# Shaping a minibinder against a Bacteroidales FHA domain-containing protein

The target, an FHA domain-containing protein from Bacteroidales (possibly just one domain of it): MAKTSGSNGGLPNGDSNYKGKVGKLEPLASIKNPKVYKTVKESISRFHSVLGVRQKDIKIGQLEAGTGGVHISQNGVSKQVVLNKSVFNGKNTTTQSVAKWAEKGYKSGHLTKTNKPVAHIVTHELAHATWNNHLTSPNAKAASKSINSLYKKWGNDKSKQGYGKYAKTNVNEFWAEVCTKAVHGKADKYTKAAKDIIKKYKL

The starting 71-residue minibinder: MSPDDKIEVSILALPSPDPSSLPGGTFQIDVNGNVLSASPADPEERRLFEARRRLYRRAVRDLVENLRREE

In silico complex, binder last:
């Protein structure tokens, strides 16, 4: 339909649904609210200490509405985690507003419930840096069979053990959600298996 | 950045009826921002992704450009 090309009352022509672009990337220290900054830093530290994994650089950047964060890799190498500026460093951002983002996901059943809603986005994205099915490090390759097997086992488990619907998207999102639960949620057989896989394959 | 480079983007998003919102999922793109493959969060979001491929291309291309500036 050519409606967008001939109308001033609708969206712009062509790529009209895109309302913004990723802005300049900023360091975590750009977070103005000191409690938000502190909580994000503590979440990163806890992620690395609980899982025994390597540090990953994290930046703040403007992302699309509804997006909490992204993980970016290039040619199978993890490169960047970006947290959405609108969520973590908007004009009115507080720890309560960041928590509300994840709590909306908990209420709808989209996200896996944890005890640390402020930490959910950052932890989820950091988990992608440990493993995704497209990462090519020897350790990530070695872990792939075990992680895919765990995903299939979980997929066949009728109880789903309290995981959100987003975990069903693909094995990568399951991995990110199980790691998030391992750090911030109630332990279960899947979080325990995930920790064992990380340790065994030195992810 | 080489012309053959492939970028993978994993997007964490809440579901939204807003047509300008990107669904969550995993997306493979080339250096020009073309989406080579996508694994959206659910079947309905997959249909929305197909309808919005140009939006994804621009949003993801901006991410790639910002990565190059950080190098």
């Amino acid at each position: 339909m050519a409606k967008t090309s001939g109308s001033n009352g609708g969206l712009p022509n062509g790529d009209s649904n895109y309302k913004g672009k990723v802005g300049k990337l900023e360091p975590l220290a750009s977070i103005k609210n000191p409690k938000v900054y502190k909580t994000v830093k503590e979440s990163i530290s806890r992620f690395h200490s609980v899982l025994g994994v390597r540090q990953k650089d994290i930046k703040i950047g403007q992302l699309e509405a509804g997006t909490g964060g992204v993980h970016i890799s290039q040619n199978g190498v993890s490169k960047q985690v970006v947290l959405n500026k609108s969520v973590f460093n908007g004009k009115n951002t507080t720890t309560q507003s960041v928590a509300k983002w994840a709590e909306k996901g908990y209420k709808s059943g989209h996200l896996t419930k944890t005890n640390k809603p402020v930490a959910h986005i950052v932890t989820h994205e950091l988990a992608h840096a440990t493993w995704n099915n497209h990462l090519t490090s020897p350790n990530a390759k070695a872990a792939s069979k075990s992680i895919n097997s765990l995903y299939k086992k979980w997929g066949n488990d009728k109880s789903k053990q309290g995981y959100g619907k987003y975990a069903k998207t693909n094995v990568n999102e399951f991995w990110a959600e199980v790691c998030t639960k391992a750090v911030h949620g109630k332990a279960d057989k899947y979080t325990k298996a995930a920790k064992d896989i990380i340790k065994k394959y030195k992810l | 950045m080489s012309p053959d480079d492939k970028i993978e983007v994993s997007i964490l998003a809440l579901p939204s009826p807003d047509p300008s919102s990107l669904p969550g999922g995993t997306f493979q793109i080339d250096v020009n921002g073309n989406v080579l493959s996508a694994s959206p969060a659910d079947p309905e979001e997959r249909r929305l992704f197909e309808a919005r491929r140009r939006l994804y291309r621009r949003a993801v291309r901006d991410l790639v450009e910002n990565l190059r500036r950080e190098e």

The binder's first strand paired with the target's backbone from Gly68 to Ser73, placing binder Leu12 among target Trp101, Ile121, His124 and Tyr166. The binder's helix lay across a second patch, including target Tyr18, Val22 and Ile72.

Nothing was tested at the bench: all structures and effects on binding are model predictions. Each variant was made from, and compared with, the best design so far, called the template.

## 1. Ala13Ser/Leu22Asp/Asp62Gly

Predicted binding was reduced by Ala13Ser/Leu22Asp/Asp62Gly. Ser13 added a hydrogen bond to target Thr67, but Asp22 gave up leucine's packing on target Glu64, perhaps through charge repulsion. In the helix, Gly62 had no side chain to rest on target Lys21 and Val22.

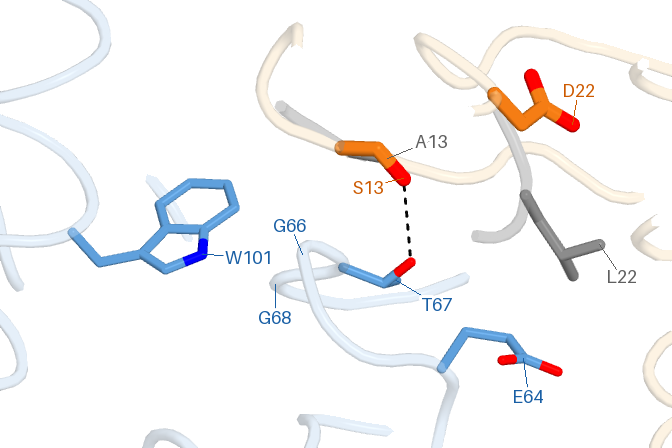
Ala13Ser and Leu22Asp near target Glu64, Thr67 and Trp101, with old side chains gray, new ones orange and target residues blue. In every panel, a dashed line is a polar contact in that particular model; the text counts only contacts that most of the models share.

## 2. Asp18Glu/Leu22Lys

The loop variant Asp18Glu/Leu22Lys ranked lower. Binder position 18 had no lasting target contact in either form. Lys22 still packed on target Glu64 and added a salt bridge, so the local contacts do not explain the drop.

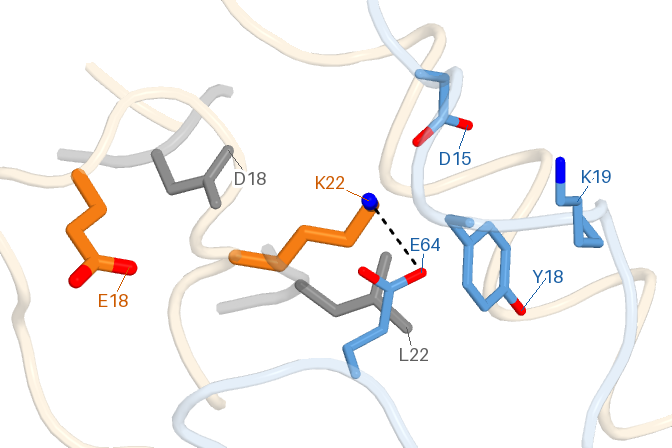
Leu22Lys and Asp18Glu with target Asp15, Tyr18, Lys19 and Glu64.

## 3. Glu8Arg/Gly24Ser/Leu63Ile

The calculation disfavored Glu8Arg/Gly24Ser/Leu63Ile. Arg8 kept the strand pairing with target Ser73 but traded packing on His134 for a hydrogen bond to Asn132. Ser24 settled against target Tyr166, and Ile63 kept leucine's partners. Elsewhere, binder Arg58 lost its salt bridge to target Asp15. No single cause stood out.

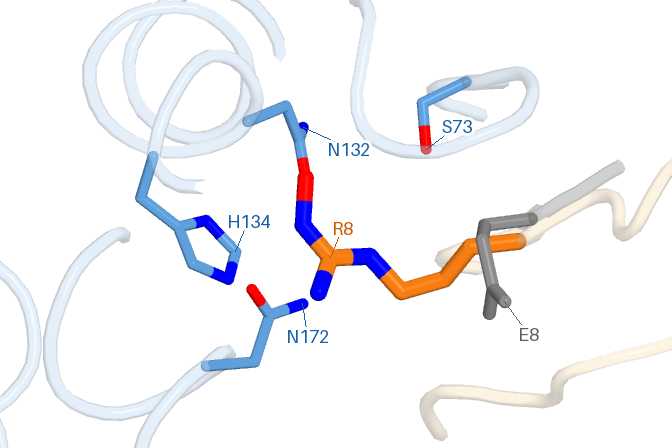
Glu8Arg with target Ser73, Asn132, His134 and Asn172.

## 4. Ile7Ser/Arg54Ile/Asp62Met

Ile7Ser/Arg54Ile/Asp62Met was far inferior by the score. Ile7 had packed on target Gln74, which the small, polar serine only grazed, and nearby binder Asp5 lost its hydrogen bond to that glutamine. The strand's start may have loosened. In the helix, Ile54 picked up target Asp15, while Met62 held target Val22 but released Lys21.

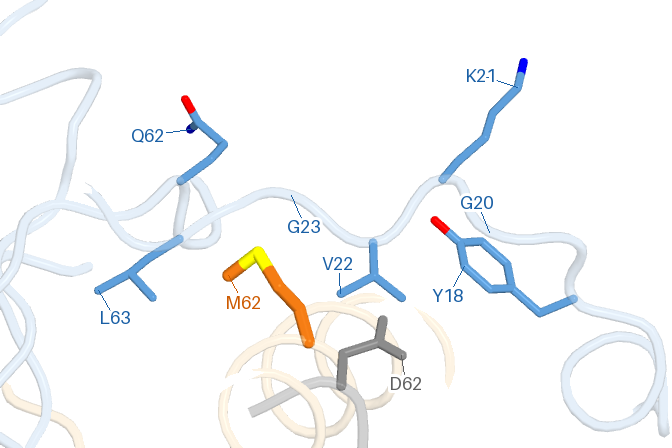
Asp62Met with target Tyr18, Lys21 and Val22.

## 5. Asp5Glu/Ala13Gly/Thr26Ile

Asp5Glu/Ala13Gly/Thr26Ile was predicted to destabilize the complex. The longer Glu5 lost aspartate's hydrogen bonds to target Gln74 and Asn75. The backbone of Gly13 bonded to target Tyr166 instead of His110. Ile26 packed on target Asn172 but had no hydroxyl to offer Asn170. These polar losses may have outweighed the new contacts.

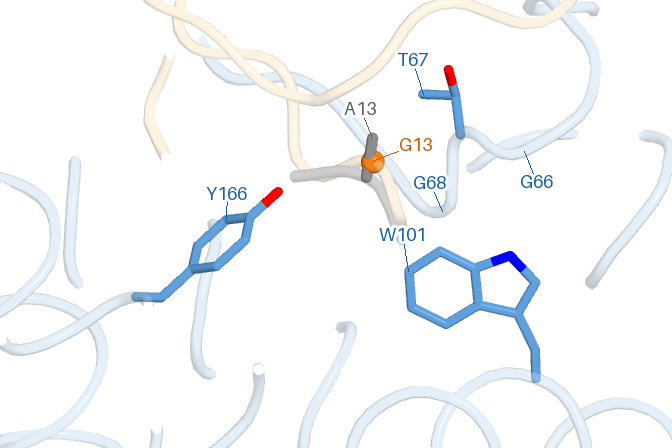
Ala13Gly with target Thr67, Trp101 and Tyr166.

## 6. Leu14Ile/Pro15Tyr/Ser20His

With Leu14Ile/Pro15Tyr/Ser20His, predicted binding fell sharply. Ile14 stayed on target Trp101 and Lys104 but exchanged Leu111 for Gly105, and His20 found no steady partner. Tyr15 abandoned proline's packing on target His110. Proline also restricts the backbone, so its removal may have relaxed the loop leaving the strand.

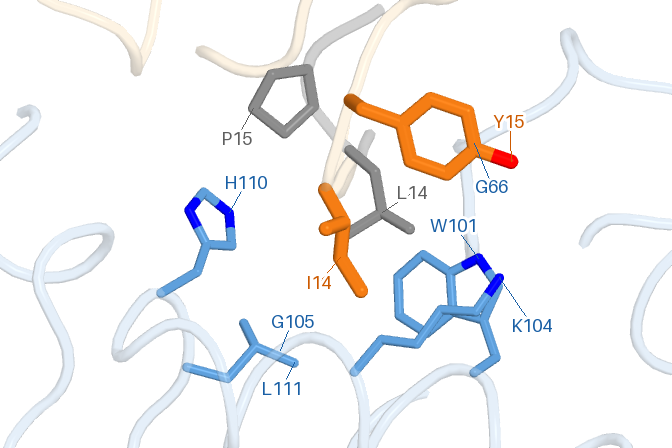
Leu14Ile and Pro15Tyr with target Trp101, Lys104, His110 and Leu111.

## 7. Val9His/Gly25Tyr/Leu67Asn

Val9His/Gly25Tyr/Leu67Asn ranked far lower, and the model could not place it reliably. In the template, Val9 had packed on target Val70, Gly25's backbone had bonded to target Tyr166, and Leu67 had rested on target Ile72 and Gln80. Making two hydrophobic residues polar could have hurt, as could crowding a ring into a glycine's space.

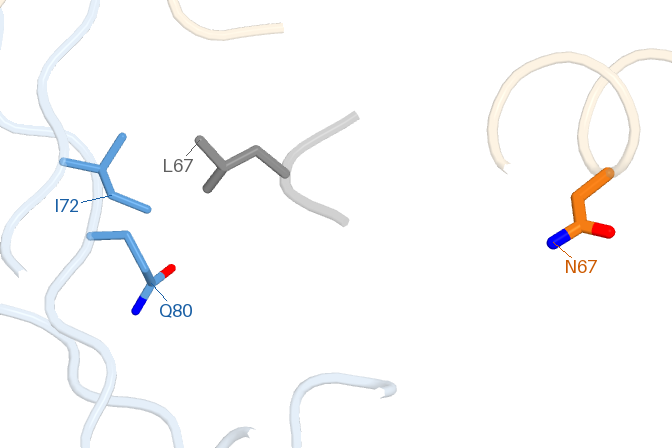
Leu67Asn, laid onto the earlier design's pose, with target Ile72 and Gln80.

## 8. Asp5Arg/Lys6Arg

Predicted binding was essentially unchanged by Asp5Arg/Lys6Arg, and the template stayed. Arg5 lost aspartate's side-chain bonds but reached target Asn75 through its backbone, while Arg6 kept lysine's backbone bonds to the same residue. This N-terminal stretch appeared to rely mostly on its main chain.

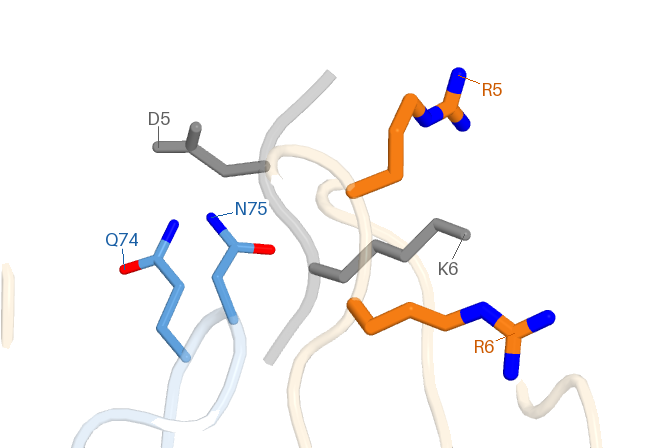
Lys6Arg and Asp5Arg with target Gln74 and Asn75.

## 9. Ala13Val/Asn66Asp

Ala13Val/Asn66Asp was inferior by the score, and the binder shifted on the target. Val13 added packing on target Thr67. Asn66 had hydrogen-bonded to the backbone of target Val22 and Gly23, whereas Asp66 made no lasting contact. Aspartate lacks the amide that can donate to backbone carbonyls, which may explain the slip, though the valine could also have contributed.

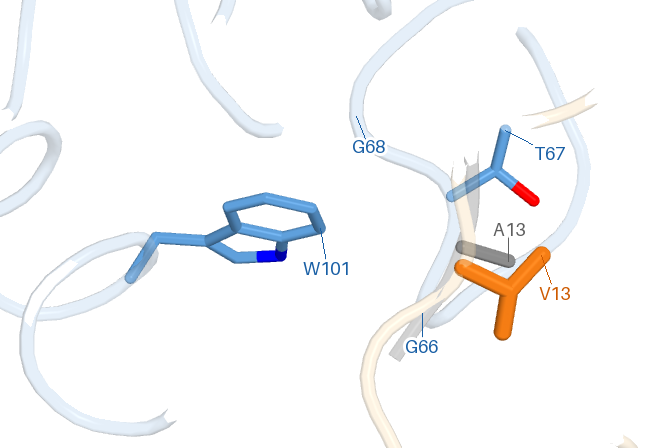
Ala13Val with target Gly66, Thr67, Gly68 and Trp101.

## 10. Ser20Asn/Ser21Val/Val60Leu

Predicted binding improved with Ser20Asn/Ser21Val/Val60Leu, which became the template. The contacts do not show why. Neither Asn20 in the loop nor Leu60 in the helix steadily touched the target, and Val21 lost serine's hydrogen bond to the backbone of target Ala65. Better packing within the binder is one possibility.

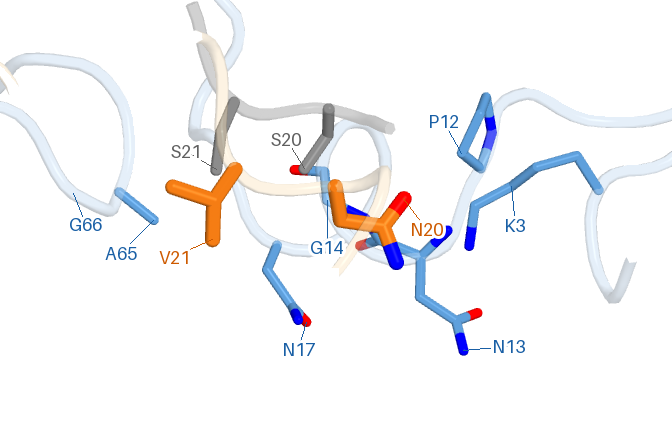
Ser20Asn and Ser21Val with target Pro12, Asn13, Ala65 and Gly66.

## 11. Val9Gln/Arg52Gly

The calculation strongly disfavored Val9Gln/Arg52Gly and found no trustworthy binding position. Val9 only brushed target Val70 and His71 in this template, yet a larger polar residue there again accompanied a collapse, so valine may support the strand itself. However, Gly52 also removed arginine's packing on target Pro12, and glycine tends to weaken helices.

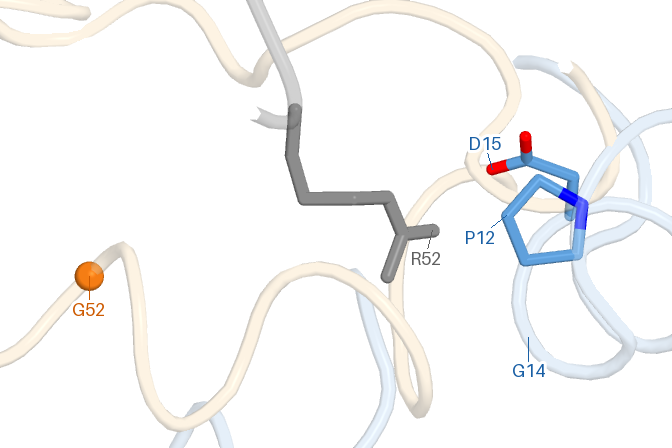
Arg52Gly, laid onto the earlier design's pose, with target Pro12, Gly14 and Asp15.

## 12. Glu8Asn/Leu12Ile

Glu8Asn/Leu12Ile ranked lower. The shorter Asn8 kept its backbone pairing but lost the hydrogen bond that glutamate made to target Asn172 in this template. Ile12 retained leucine's partners and added others, including target Leu111 and Glu125. Its branch close to the backbone may have crowded the pocket, or the swap at position 8 may have been responsible.

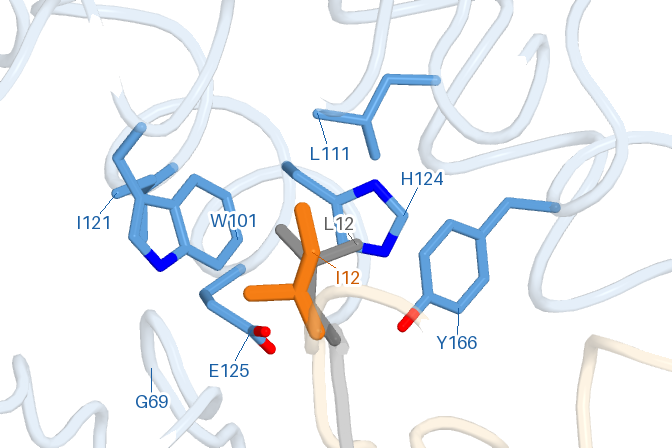
Leu12Ile with target Trp101, Leu111, Ile121, His124, Glu125 and Tyr166.

## 13. Leu12Arg/Pro40Leu/Glu70Gly

Leu12Arg/Pro40Leu/Glu70Gly was predicted to destabilize the complex severely, leaving its arrangement uncertain. A long, charged arginine is a likely misfit for the largely hydrophobic pocket around Leu12. Gly70 also removed the acid that had formed a salt bridge with target Lys59, whereas Pro40 had only skimmed target Thr169.

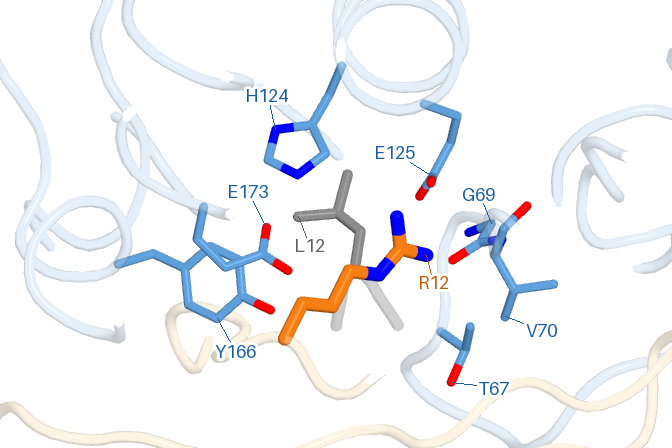
Leu12Arg, laid onto the earlier design's pose, with target His124, Glu125, Tyr166 and Glu173.

## 14. Lys6Pro/Ser10His/Leu63Gln

Predicted binding declined with Lys6Pro/Ser10His/Leu63Gln. Proline has no backbone NH, and Pro6 lost the main-chain bonds to target Asn75 that lysine and arginine had both made, a plausible cause. His10 added packing on target His71 and Asn172, while Gln63 put a polar group against hydrophobic target Val22 and Ile72.

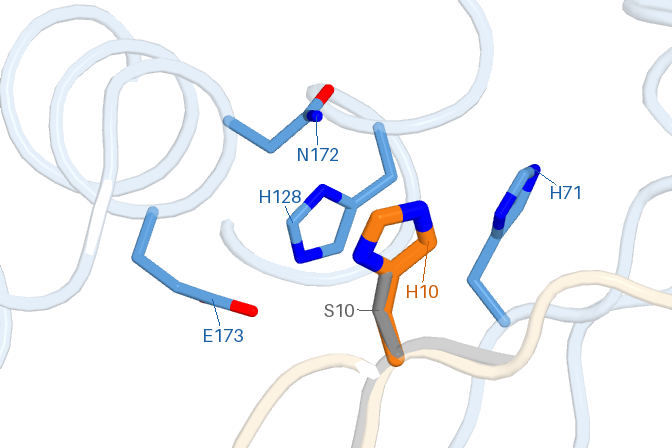
Ser10His with target His71, His128, Asn172 and Glu173.

## 15. Ser10Asp/Pro40Phe/Leu55Phe

Ser10Asp/Pro40Phe/Leu55Phe was favored by the calculation and became the template. Asp10 kept serine's contacts and added a side-chain hydrogen bond to target His71. A carboxylate may suit this spot between target His71 and His128, despite the like charge of nearby Glu173.

Both phenylalanines touched the target only lightly, but binder Ala41 gained a backbone bond to target Thr169, and binder Asp62 a hydrogen bond to target Tyr18. Any of the three swaps could have helped.

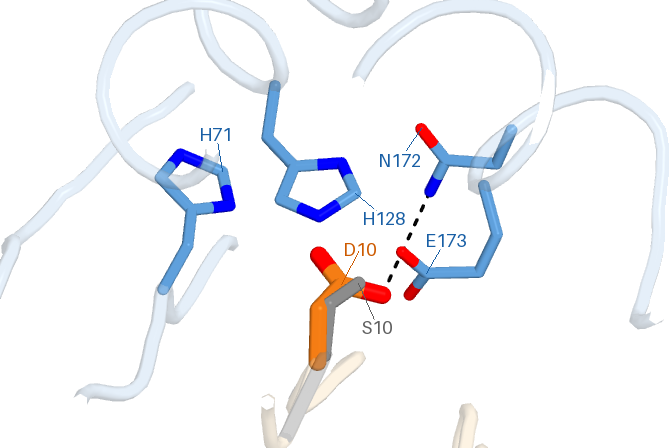
Ser10Asp with target His71, His128, Asn172 and Glu173.

## 16. Ile7Leu/Pro23Val

Ile7Leu/Pro23Val ranked higher and was carried forward. Ile7 had only glancing contact with target Ile72 and Ser73 in this template, whereas Leu7 packed on target Gln74. Leucine's shape may fit there better, although loop residue Val23, which like proline made no steady contact, could have helped indirectly.

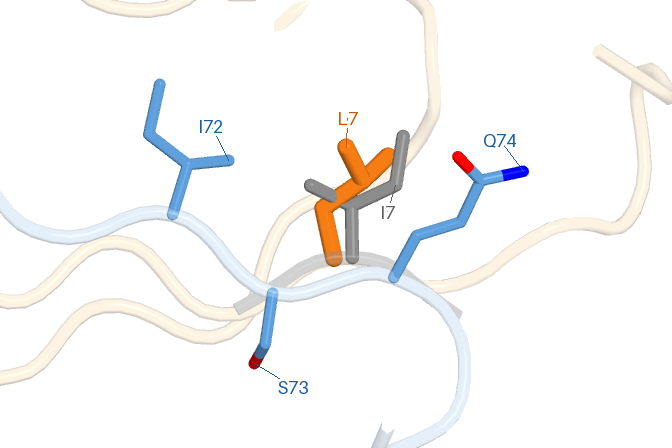
Ile7Leu with target Ile72, Ser73 and Gln74.

## What this target wants

The best design combined the swaps of variants 10, 15 and 16. It ranked far higher than the start, with a confidently predicted interface.

Its sequence: MSPDDKLEVDILALPSPDPNVLVGGTFQIDVNGNVLSASFADPEERRLFEARRRFYRRALRDLVENLRREE

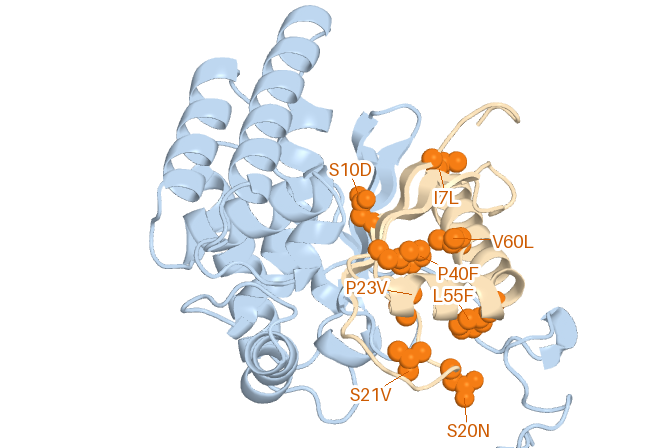
The final complex, with the target pale blue, the binder pale orange and side chains that differ from the start as orange spheres.

Every variant combined swaps, so preferences at single positions are inferences. The predictions favor an unbroken run of backbone bonds from binder positions 6, 8, 10, 12 and 14 to the target's Gly66–Asn75 stretch. Along it, they favor leucine at 7 against target Gln74, glutamate at 8 reaching Asn172, valine at 9, aspartate at 10 beside His71, and leucine at 12 in the Trp101 pocket. Binder Ala13, Leu14 and Pro15 were best left alone, as were Leu22 and Gly25.

On the binder's helix, the predictions favor Asp62 against target Tyr18 and Val22, a neutral amide at 66, leucines at 63 and 67, and glutamate at 70 facing target Lys59.

They argue against proline at binder position 6, polar residues at 7 or 9, arginine at 12, and glycine replacing the helix's contact residues. Extra contacts alone were an unreliable guide: a new salt bridge and a more extensively packed pocket both appeared in variants that ranked lower.